Client: One glutamine, on a strand of this T9SS type A sorting domain-containing protein from the Bacteroidota/Chlorobiota group, touches all three CDRs of my nanobody.

The target: MLSGDKIKFRATITDTSIFYNTAHYPDAGWVVMNVLPPILNVEEENLLSFYELAQNFPNPFNPTTKIKYQLPEPVFVTIKVYDVLGNEIETLVNEERDAGSYKIDFNGLELTSGIYYYRITAGNFSQTKKMILLK

The starting nanobody: QVQLVETGGGSVQAGDSLTLSCAASERIDSFNDIGWYRQVPGKEREPVAALSVFFDSTNYADSVEGRFTISRDNAKNTMYLRMSSLKPEDTAVYYCAANTKVLRRGRYQYWGQGTQVTVSS

The two are predicted to dock like this:
């Protein structure tokens, strides 16, 4: 519990005797643990996006598209493209990135028309989206 | 430094509509997110509506979805909250907010001073 300004910790062993005056700590003070009701860290409904991987646009695309994503904090980010068999086609991002909003241009010129997937991994966040190349 | 100024608050009857405006000292299209919050005295500020400029998308609190609309006019450097079908429960001080870049856990960098909306039965 937080009461007022702060939590203080100091263990004090108090002698109990038949006669107690106010037993003092030396001027070093007391362990003061103020227990406030927990601030419920209810996942506050938040209308802003934190981690996000957007659907590519345009979709379907020919042969280029943009992929947007957003990070709320510095994190190592991997974004990869896969075909329908799960084969990795390309790595778009594989590096530490600061908090921010990002765009990637993706060019499917060398690929055949079909369905592809792109997946972000950023810390504990992971999301996969489908994109459709239609030449 | 971005300054935000709300206008358009006032007293109305239940069922009425009201549009709040928030003038920004910088271009709206340079922001990442814009939004509206409200606060009833003695309670914590709560989100009402948000618009991601980056994703060009909107989100609303459940209590106002279908009744409120967040929007912007880049030419006027102004964002809006159109409130329709107002209820007494919508009585609060309304704040506009913005950020120019993503901040941790959906925090906004800049806040207006607030405008009072009062809805009578």
């Amino acid at each position: 519990m937080l009461s007022g300004d702060k939590i203080k910790f100091r263990a004090t062993i108090t002698d109990t005797s038949i006669f107690y005056n106010t037993a003092h700590y030396p001027d070093a003070g007391w362990v003061v643990m103020n227990v406030l009701p927990p601030i419920l860290n209810v996942e506050e409904e938040n209308l802003l996006s934190f981690y996000e991987l957007a659907q590519n646009f345009p979709n379907p695309f020919n042969p280029t598209t943009k992929i947007k994503y957003q990070l709320p904090e510095p994190v190592f980010v991997t974004i990869k493209v896969y075909d329908v068999l799960g084969n990795e086609i390309e790595t778009l991002v594989n590096e530490e990135r600061d908090a921010g909003s990002y765009k990637i241009d993706f060019n499917g010129l060398e690929l055949t028309s079909g369905i592809y997937y792109y997946r972000i991994t950023a810390g504990n966040f992971s999301q996969t989206k489908k994109m459709i190349l239609l030449k | 430094q971005v300054q935000l100024v709300e206008t358009g608050g006032g007293s109305v009857q239940a069922g009425d509509s009201l549009t709040l405006s928030c003038a920004a000292s910088e271009r709206i299209d340079s922001f990442n997110d814009i939004g509206w919050y409200r606060q009833v005295p003695g309670k914590e500020r709560e989100p009402v509506a948000a618009l991601s400029v980056f994703f060009d998308s909107t989100n609303y609190a459940d209590s106002v979805e279908g009744r409120f609309t967040i929007s912007r006019d880049n030419a006027k450097n102004t964002m809006y909250l159109r409130m329709s079908s107002l209820k007494p429960e919508d009585t609060a001080v309304y704040y506009c907010a913005a950020n120019t870049k993503v901040l941790r856990r959906g925090r906004y960098q800049y806040w207006g001073q607030g405008t009072q909306v009062t809805v009578s039965s």

How do they meet?

Consultant: All structures and binding effects here are computed estimates, untested by experiment. Numbering runs sequentially along each chain, without an antibody scheme. That glutamine is the target's Q70, contacted by binder residues N32, F55 and V102. Nearby, a target loop presents the hydrophobic L47, L48 and F50.

Client: The first trial is A50V/R104L/R105W/R107F. Binder A50 rests on target L47 and R105 on target F50, while R104 grazes target P72 and R107 has no steady partner.

Consultant: Predicted affinity decreases, and no reliable pose emerges, so new contacts are unknown. Replacing three arginines with hydrophobic residues may change how CDR3 sits, but no single mutation can be blamed.

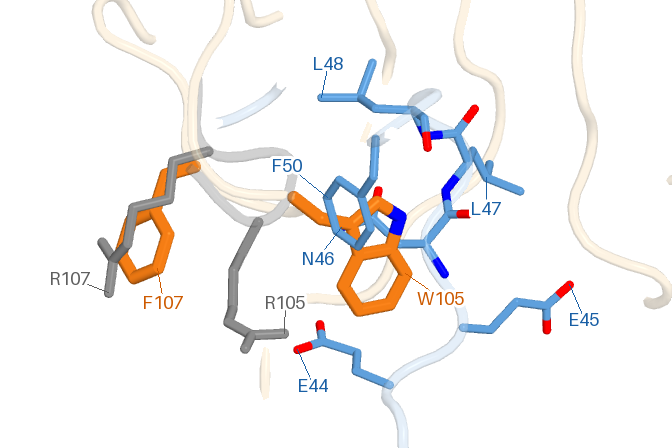
R105W and R107F near target L47, L48 and F50, with old side chains gray, new ones orange and target residues blue. These views use one predicted model apiece and draw its polar contacts as dashes; the text follows the consensus of the predictions, so the two can differ.

Client: What about N32D/R105K/G106S/R107K? Binder N32 hydrogen-bonds to target Q70 and S101, and G106 brushes the target's N46, L48 and F50.

Consultant: This decreases predicted affinity, with the pose uncertain. The lysines preserve charge, but aspartate lacks asparagine's side-chain hydrogen-bond donor, which could matter.

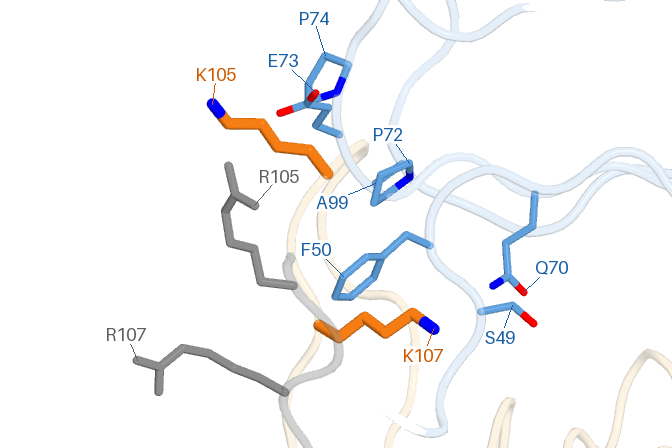
R105K and R107K with target F50, P72 and E73.

Client: And F55I/Y108K? Binder F55 lies against target E52, A54, K68, Y69 and Q70, and Y108 against target L48.

Consultant: Predicted affinity decreases, and the binder has no dependable placement. Two rings go at once, and a charged lysine may be a poor neighbor for leucine. The starting sequence remains the working design.

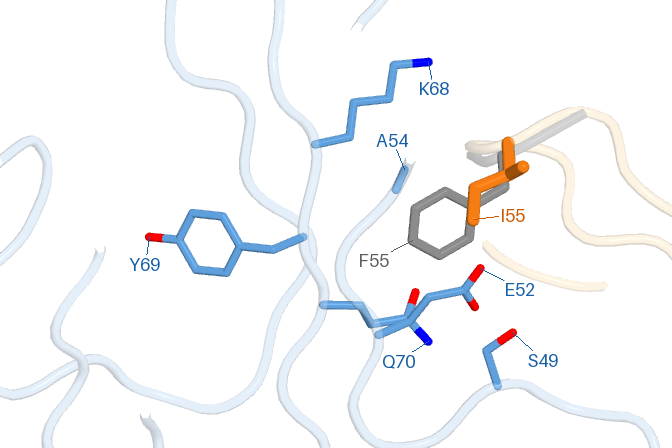
F55I beside target E52, A54, K68 and Q70.

Client: F55S/L103F changes that same binder F55, along with L103, which only skims target P72.

Consultant: Predicted affinity increases, making this the working design. The pose shifts: binder S55 and S52 both hydrogen-bond to target E52, and binder A50 and S52 settle against target F50. Binder F103 still only skims P72. Binder N32 and F54 lose target S101, and F54 loses its backbone hydrogen bond to target K68. Hydroxyls suit a carboxylate, so the new bonds may outweigh those losses, though neither mutation is tested alone.

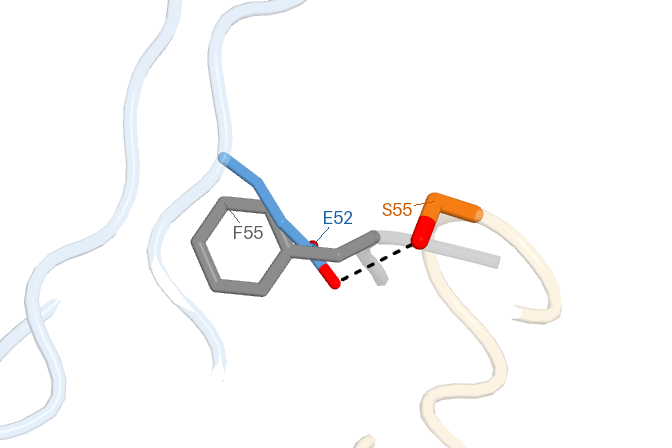
F55S with target E52.

Client: Next is S55F/S57R/V102P/Q109E. Binder S55 bonds to target E52, S57 touches target F50, and V102 meets target Q70, A99 and G100. Q109 has no lasting contact.

Consultant: The result is an increase in predicted affinity, and all four carry forward. Binder R57 forms a salt bridge with target E52, F55 covers target E52, A54, K68 and Q70, and P102 meets target Q70, L71, P72 and G100. E109 finds no steady partner. The pose moves again, recovering the S101 and K68 interactions and giving up those that binder A50 and S52 had gained. Arginine plausibly supplies a partner for E52 while the ring packs, and proline may stiffen CDR3.

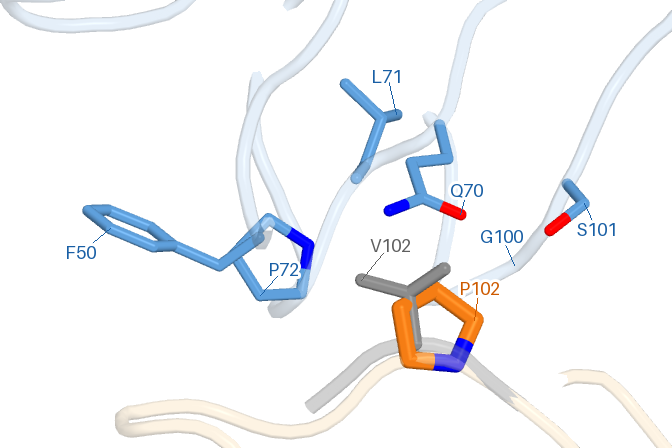
V102P among target Q70, L71, P72 and G100.

Client: How does N32E/D33Y/F55N/R104H fare? Binder N32 bonds to target Q70 and S101, D33 touches target L48, F55 holds its patch, and R104 forms a salt bridge with target E73.

Consultant: Predicted affinity decreases sharply, with no trustworthy pose. Several interactions are disturbed together; histidine, shorter and mostly neutral, is unlikely to maintain the salt bridge.

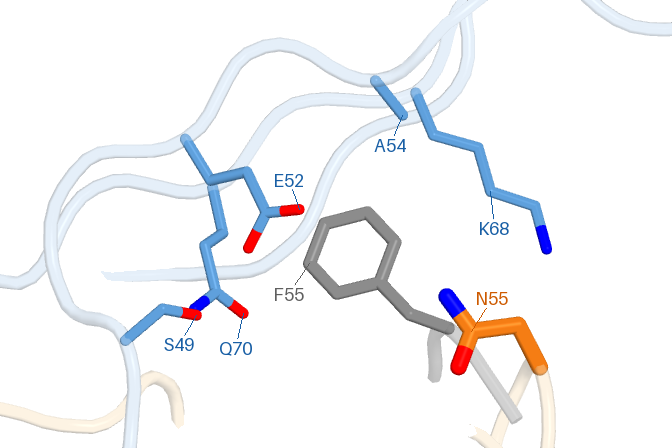
F55N near target E52, A54, K68 and Q70.

Client: F55D/R57N changes two binder residues that contact target E52, one by packing and one by charge.

Consultant: There is a large decrease in predicted affinity, and the pose is unresolved. Removing a positive charge and adding a negative one near a glutamate probably turns attraction into repulsion.

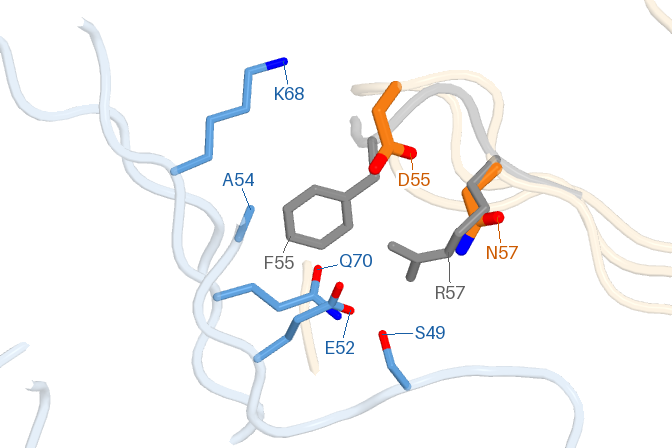
F55D and R57N near target E52 and K68.

Client: What of N99S/Y108F? Binder N99 just brushes target L48, and Y108 packs against it.

Consultant: Predicted affinity increases substantially, and this becomes the working design. Binder F108 stays on L48, while S99 has no steady contact. In the shifted pose, binder A50 reaches L48, F103 reaches target A99, and R104 reaches target F50. Binder P102 leaves target L71 and P72, and R104 keeps its salt bridge to target E73 but stops packing on it. Less polar surroundings may suit the leucine, although the two mutations cannot be credited separately.

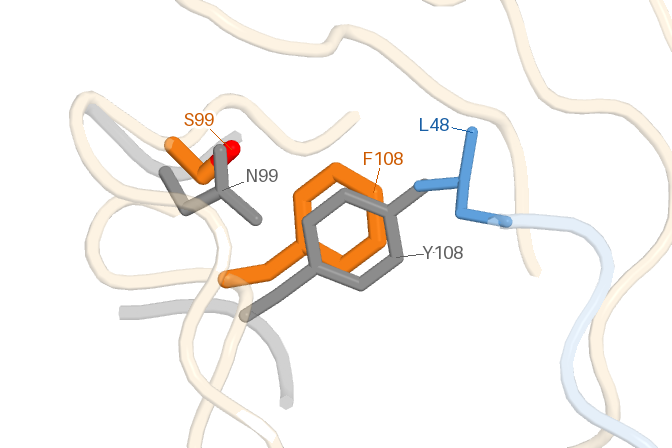
Y108F and N99S beside target L48.

Client: Then S52G/F55Y? Binder S52 has only a glancing contact with target L48, and F55 still covers target E52, A54, K68 and Q70.

Consultant: These small changes greatly decrease predicted affinity and leave the pose in doubt. The added hydroxyl may not fit, or glycine may loosen CDR2.

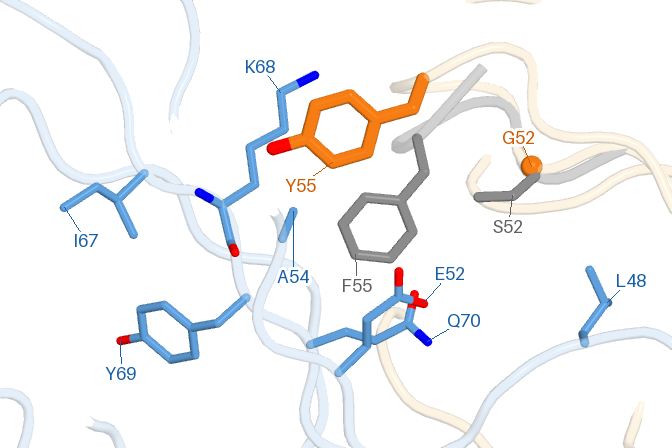
F55Y and S52G with target L48, E52, K68 and Q70.

Client: Consider N32T/P102I. Binder N32 bonds to target Q70 and S101, and P102 sits on target Q70 and G100.

Consultant: Predicted affinity decreases steeply, without a credible pose. Two partners of Q70 change together, and threonine may be unable to bridge the target residues as the amide does.

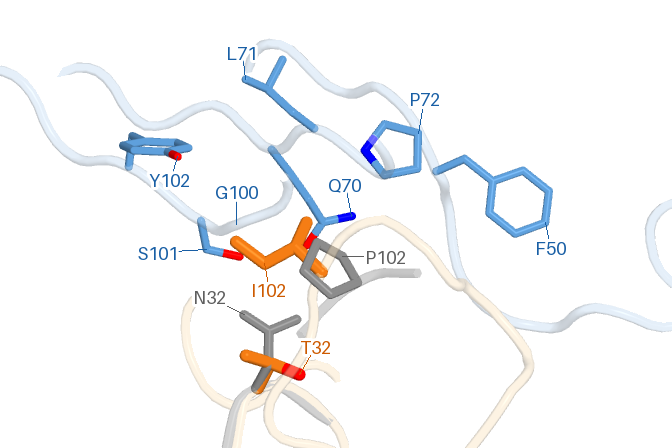
P102I and N32T near target Q70, G100 and S101.

Client: N32Y/F55W puts larger side chains in place of binder N32 and F55, which both contact target Q70.

Consultant: A large decrease in predicted affinity follows, with no settled placement. Crowding around Q70 is plausible, as is loss of the asparagine's hydrogen bonds.

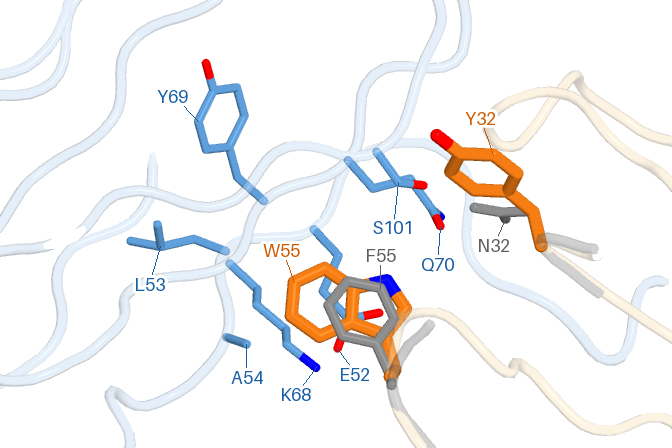
F55W and N32Y around target K68, Q70 and S101.

Client: And D33L/P102S? Binder D33 leans on target L48, and P102 on target Q70 and G100.

Consultant: Predicted affinity decreases markedly, and the pose is unclear. Leucine looks a natural partner for L48, but the aspartate may help shape the binder's loops, or serine may leave CDR3 too flexible.

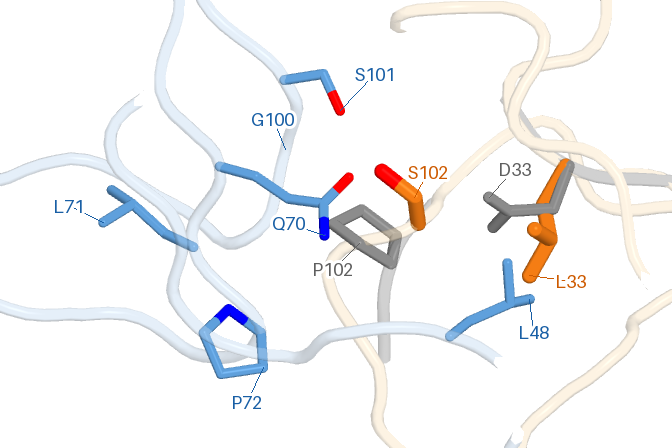
P102S and D33L with target L48, Q70 and G100.

Client: Next comes D33N/A50F/P102W/R104W. Besides binder D33 and P102, it replaces A50, against target L47 and L48, and R104, which lies on target F50 and P72 and pairs with target E73.

Consultant: It strongly decreases predicted affinity, and no pose can be trusted. Three bulky rings may overfill the interface, and tryptophan cannot form the salt bridge.

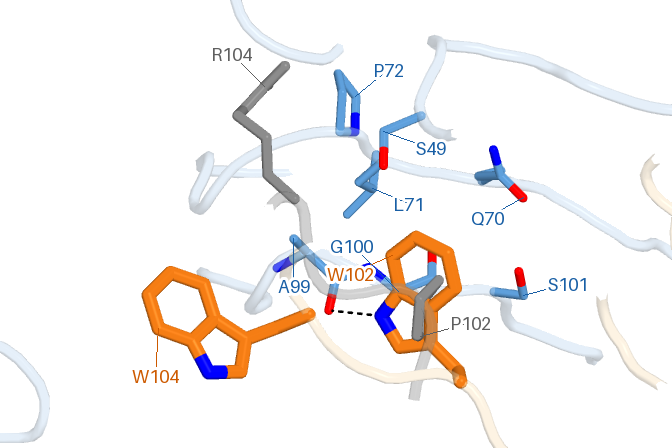
P102W and R104W near target Q70, P72 and G100.

Client: What about just D33N/A50V, at the binder residues touching target L48 and, for A50, L47?

Consultant: Predicted affinity decreases greatly, with the placement again uncertain. Valine's branch may crowd the leucines, or the aspartate's charge may matter in a way its contacts don't reveal.

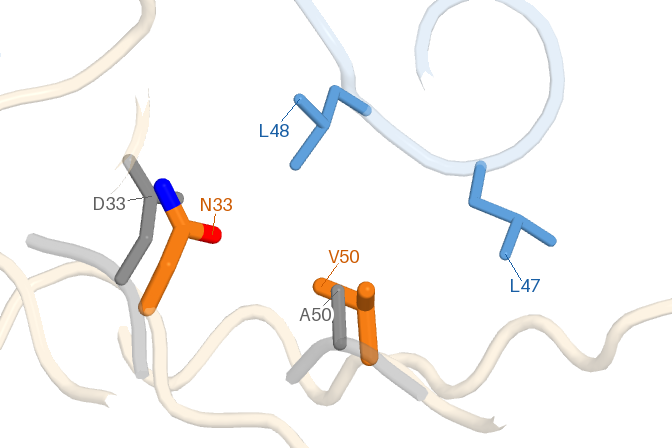
A50V and D33N beside target L47 and L48.

Client: How about F54T/F103R? Binder F54 packs against target K68, S101 and Y102, with a backbone hydrogen bond to K68. Binder F103 rests on target A99.

Consultant: The decrease in predicted affinity is large, and the pose is unreliable. Threonine retains the backbone groups, so lost aromatic packing at either position seems a likelier cause.

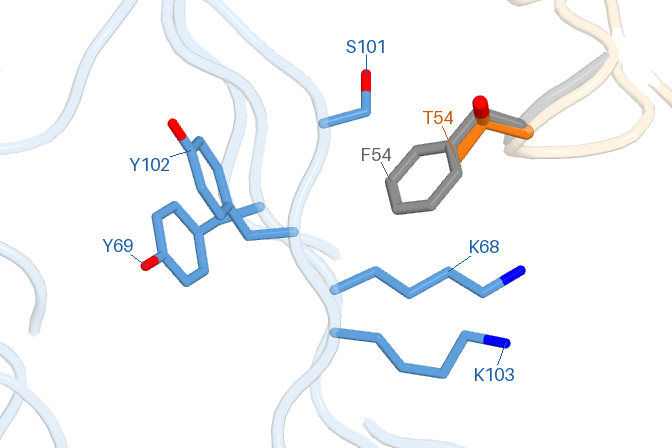
F54T near target K68, S101 and Y102.

Client: Take R57S/P102V/R104P/R107E. Binder R57 and R104 pair with target E52 and E73, and P102 meets target Q70 and G100. Binder R107 now lies on target L48 and hydrogen-bonds to the backbone of target S49.

Consultant: Predicted affinity decreases heavily. In a shifted pose, binder S57 and E107 lack steady contacts, P104 only grazes target P72, and V102 meets target Q70, P72 and G100. Binder F55 gains target Y69, while F103 loses target A99. Valine at 102 is tolerated in earlier designs, so the lost salt bridges and S49 bond are the likelier explanation.

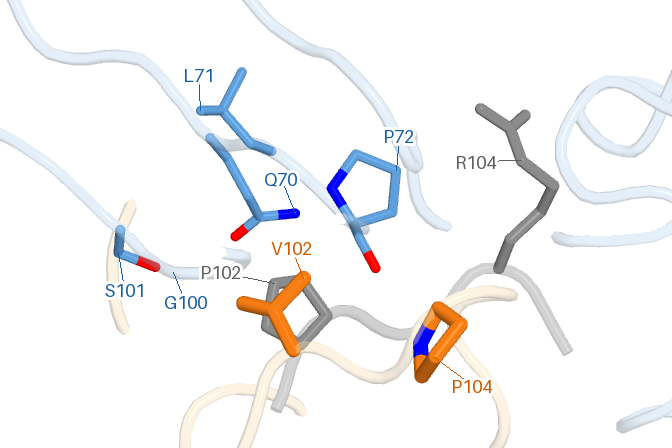
P102V and R104P near target Q70, P72 and G100.

Client: And D33F/A50V, again at the binder's contacts with target L47 and L48?

Consultant: Predicted affinity decreases by a wide margin, with no convincing pose. Extra bulk may not fit beside the leucines. Every trial containing A50V fares worse, but it always comes with other mutations.

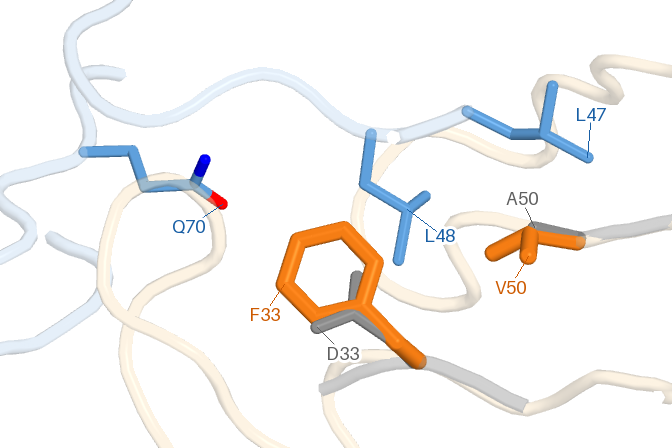
A50V and D33F with target L47, L48 and Q70.

Client: Which design is best overall?

Consultant: The working design from the N99S/Y108F trial, which differs from the start by S57R/N99S/V102P/L103F/Y108F/Q109E. Its modeled interface is confident, and its predicted affinity is far higher than the start's.

Its sequence: QVQLVETGGGSVQAGDSLTLSCAASERIDSFNDIGWYRQVPGKEREPVAALSVFFDRTNYADSVEGRFTISRDNAKNTMYLRMSSLKPEDTAVYYCAASTKPFRRGRFEYWGQGTQVTVSS

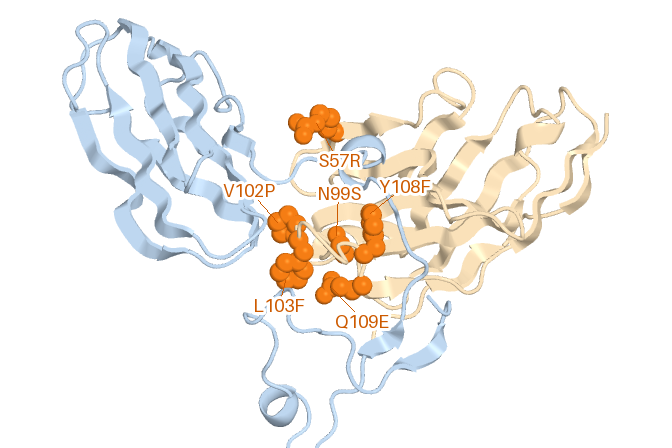
The final complex, with the target pale blue, the binder pale orange and side chains that differ from the start as orange spheres.

Client: So what does this target want from a binder?

Consultant: The predictions favor close, largely nonpolar packing around target L47 and L48, here from binder P47, A50 and F108, alongside D33 and a hydrogen bond from N59 to the L47 backbone. They favor arginines at binder 57 and 104 for target E52 and E73, and at 107 for the target S49 backbone. Around target K68, Q70 and S101, they favor an amide at binder 32, phenylalanines at 54 and 55, and a compact proline at 102, with F103 over target A99. Serine at 55 also works in a different pose.

They disfavor removing those arginines, placing an acid near target E52, replacing binder N32 or D33, and adding bulk at binder 50, 55 or 102. Since every trial combines mutations, each preference for a single position remains an inference.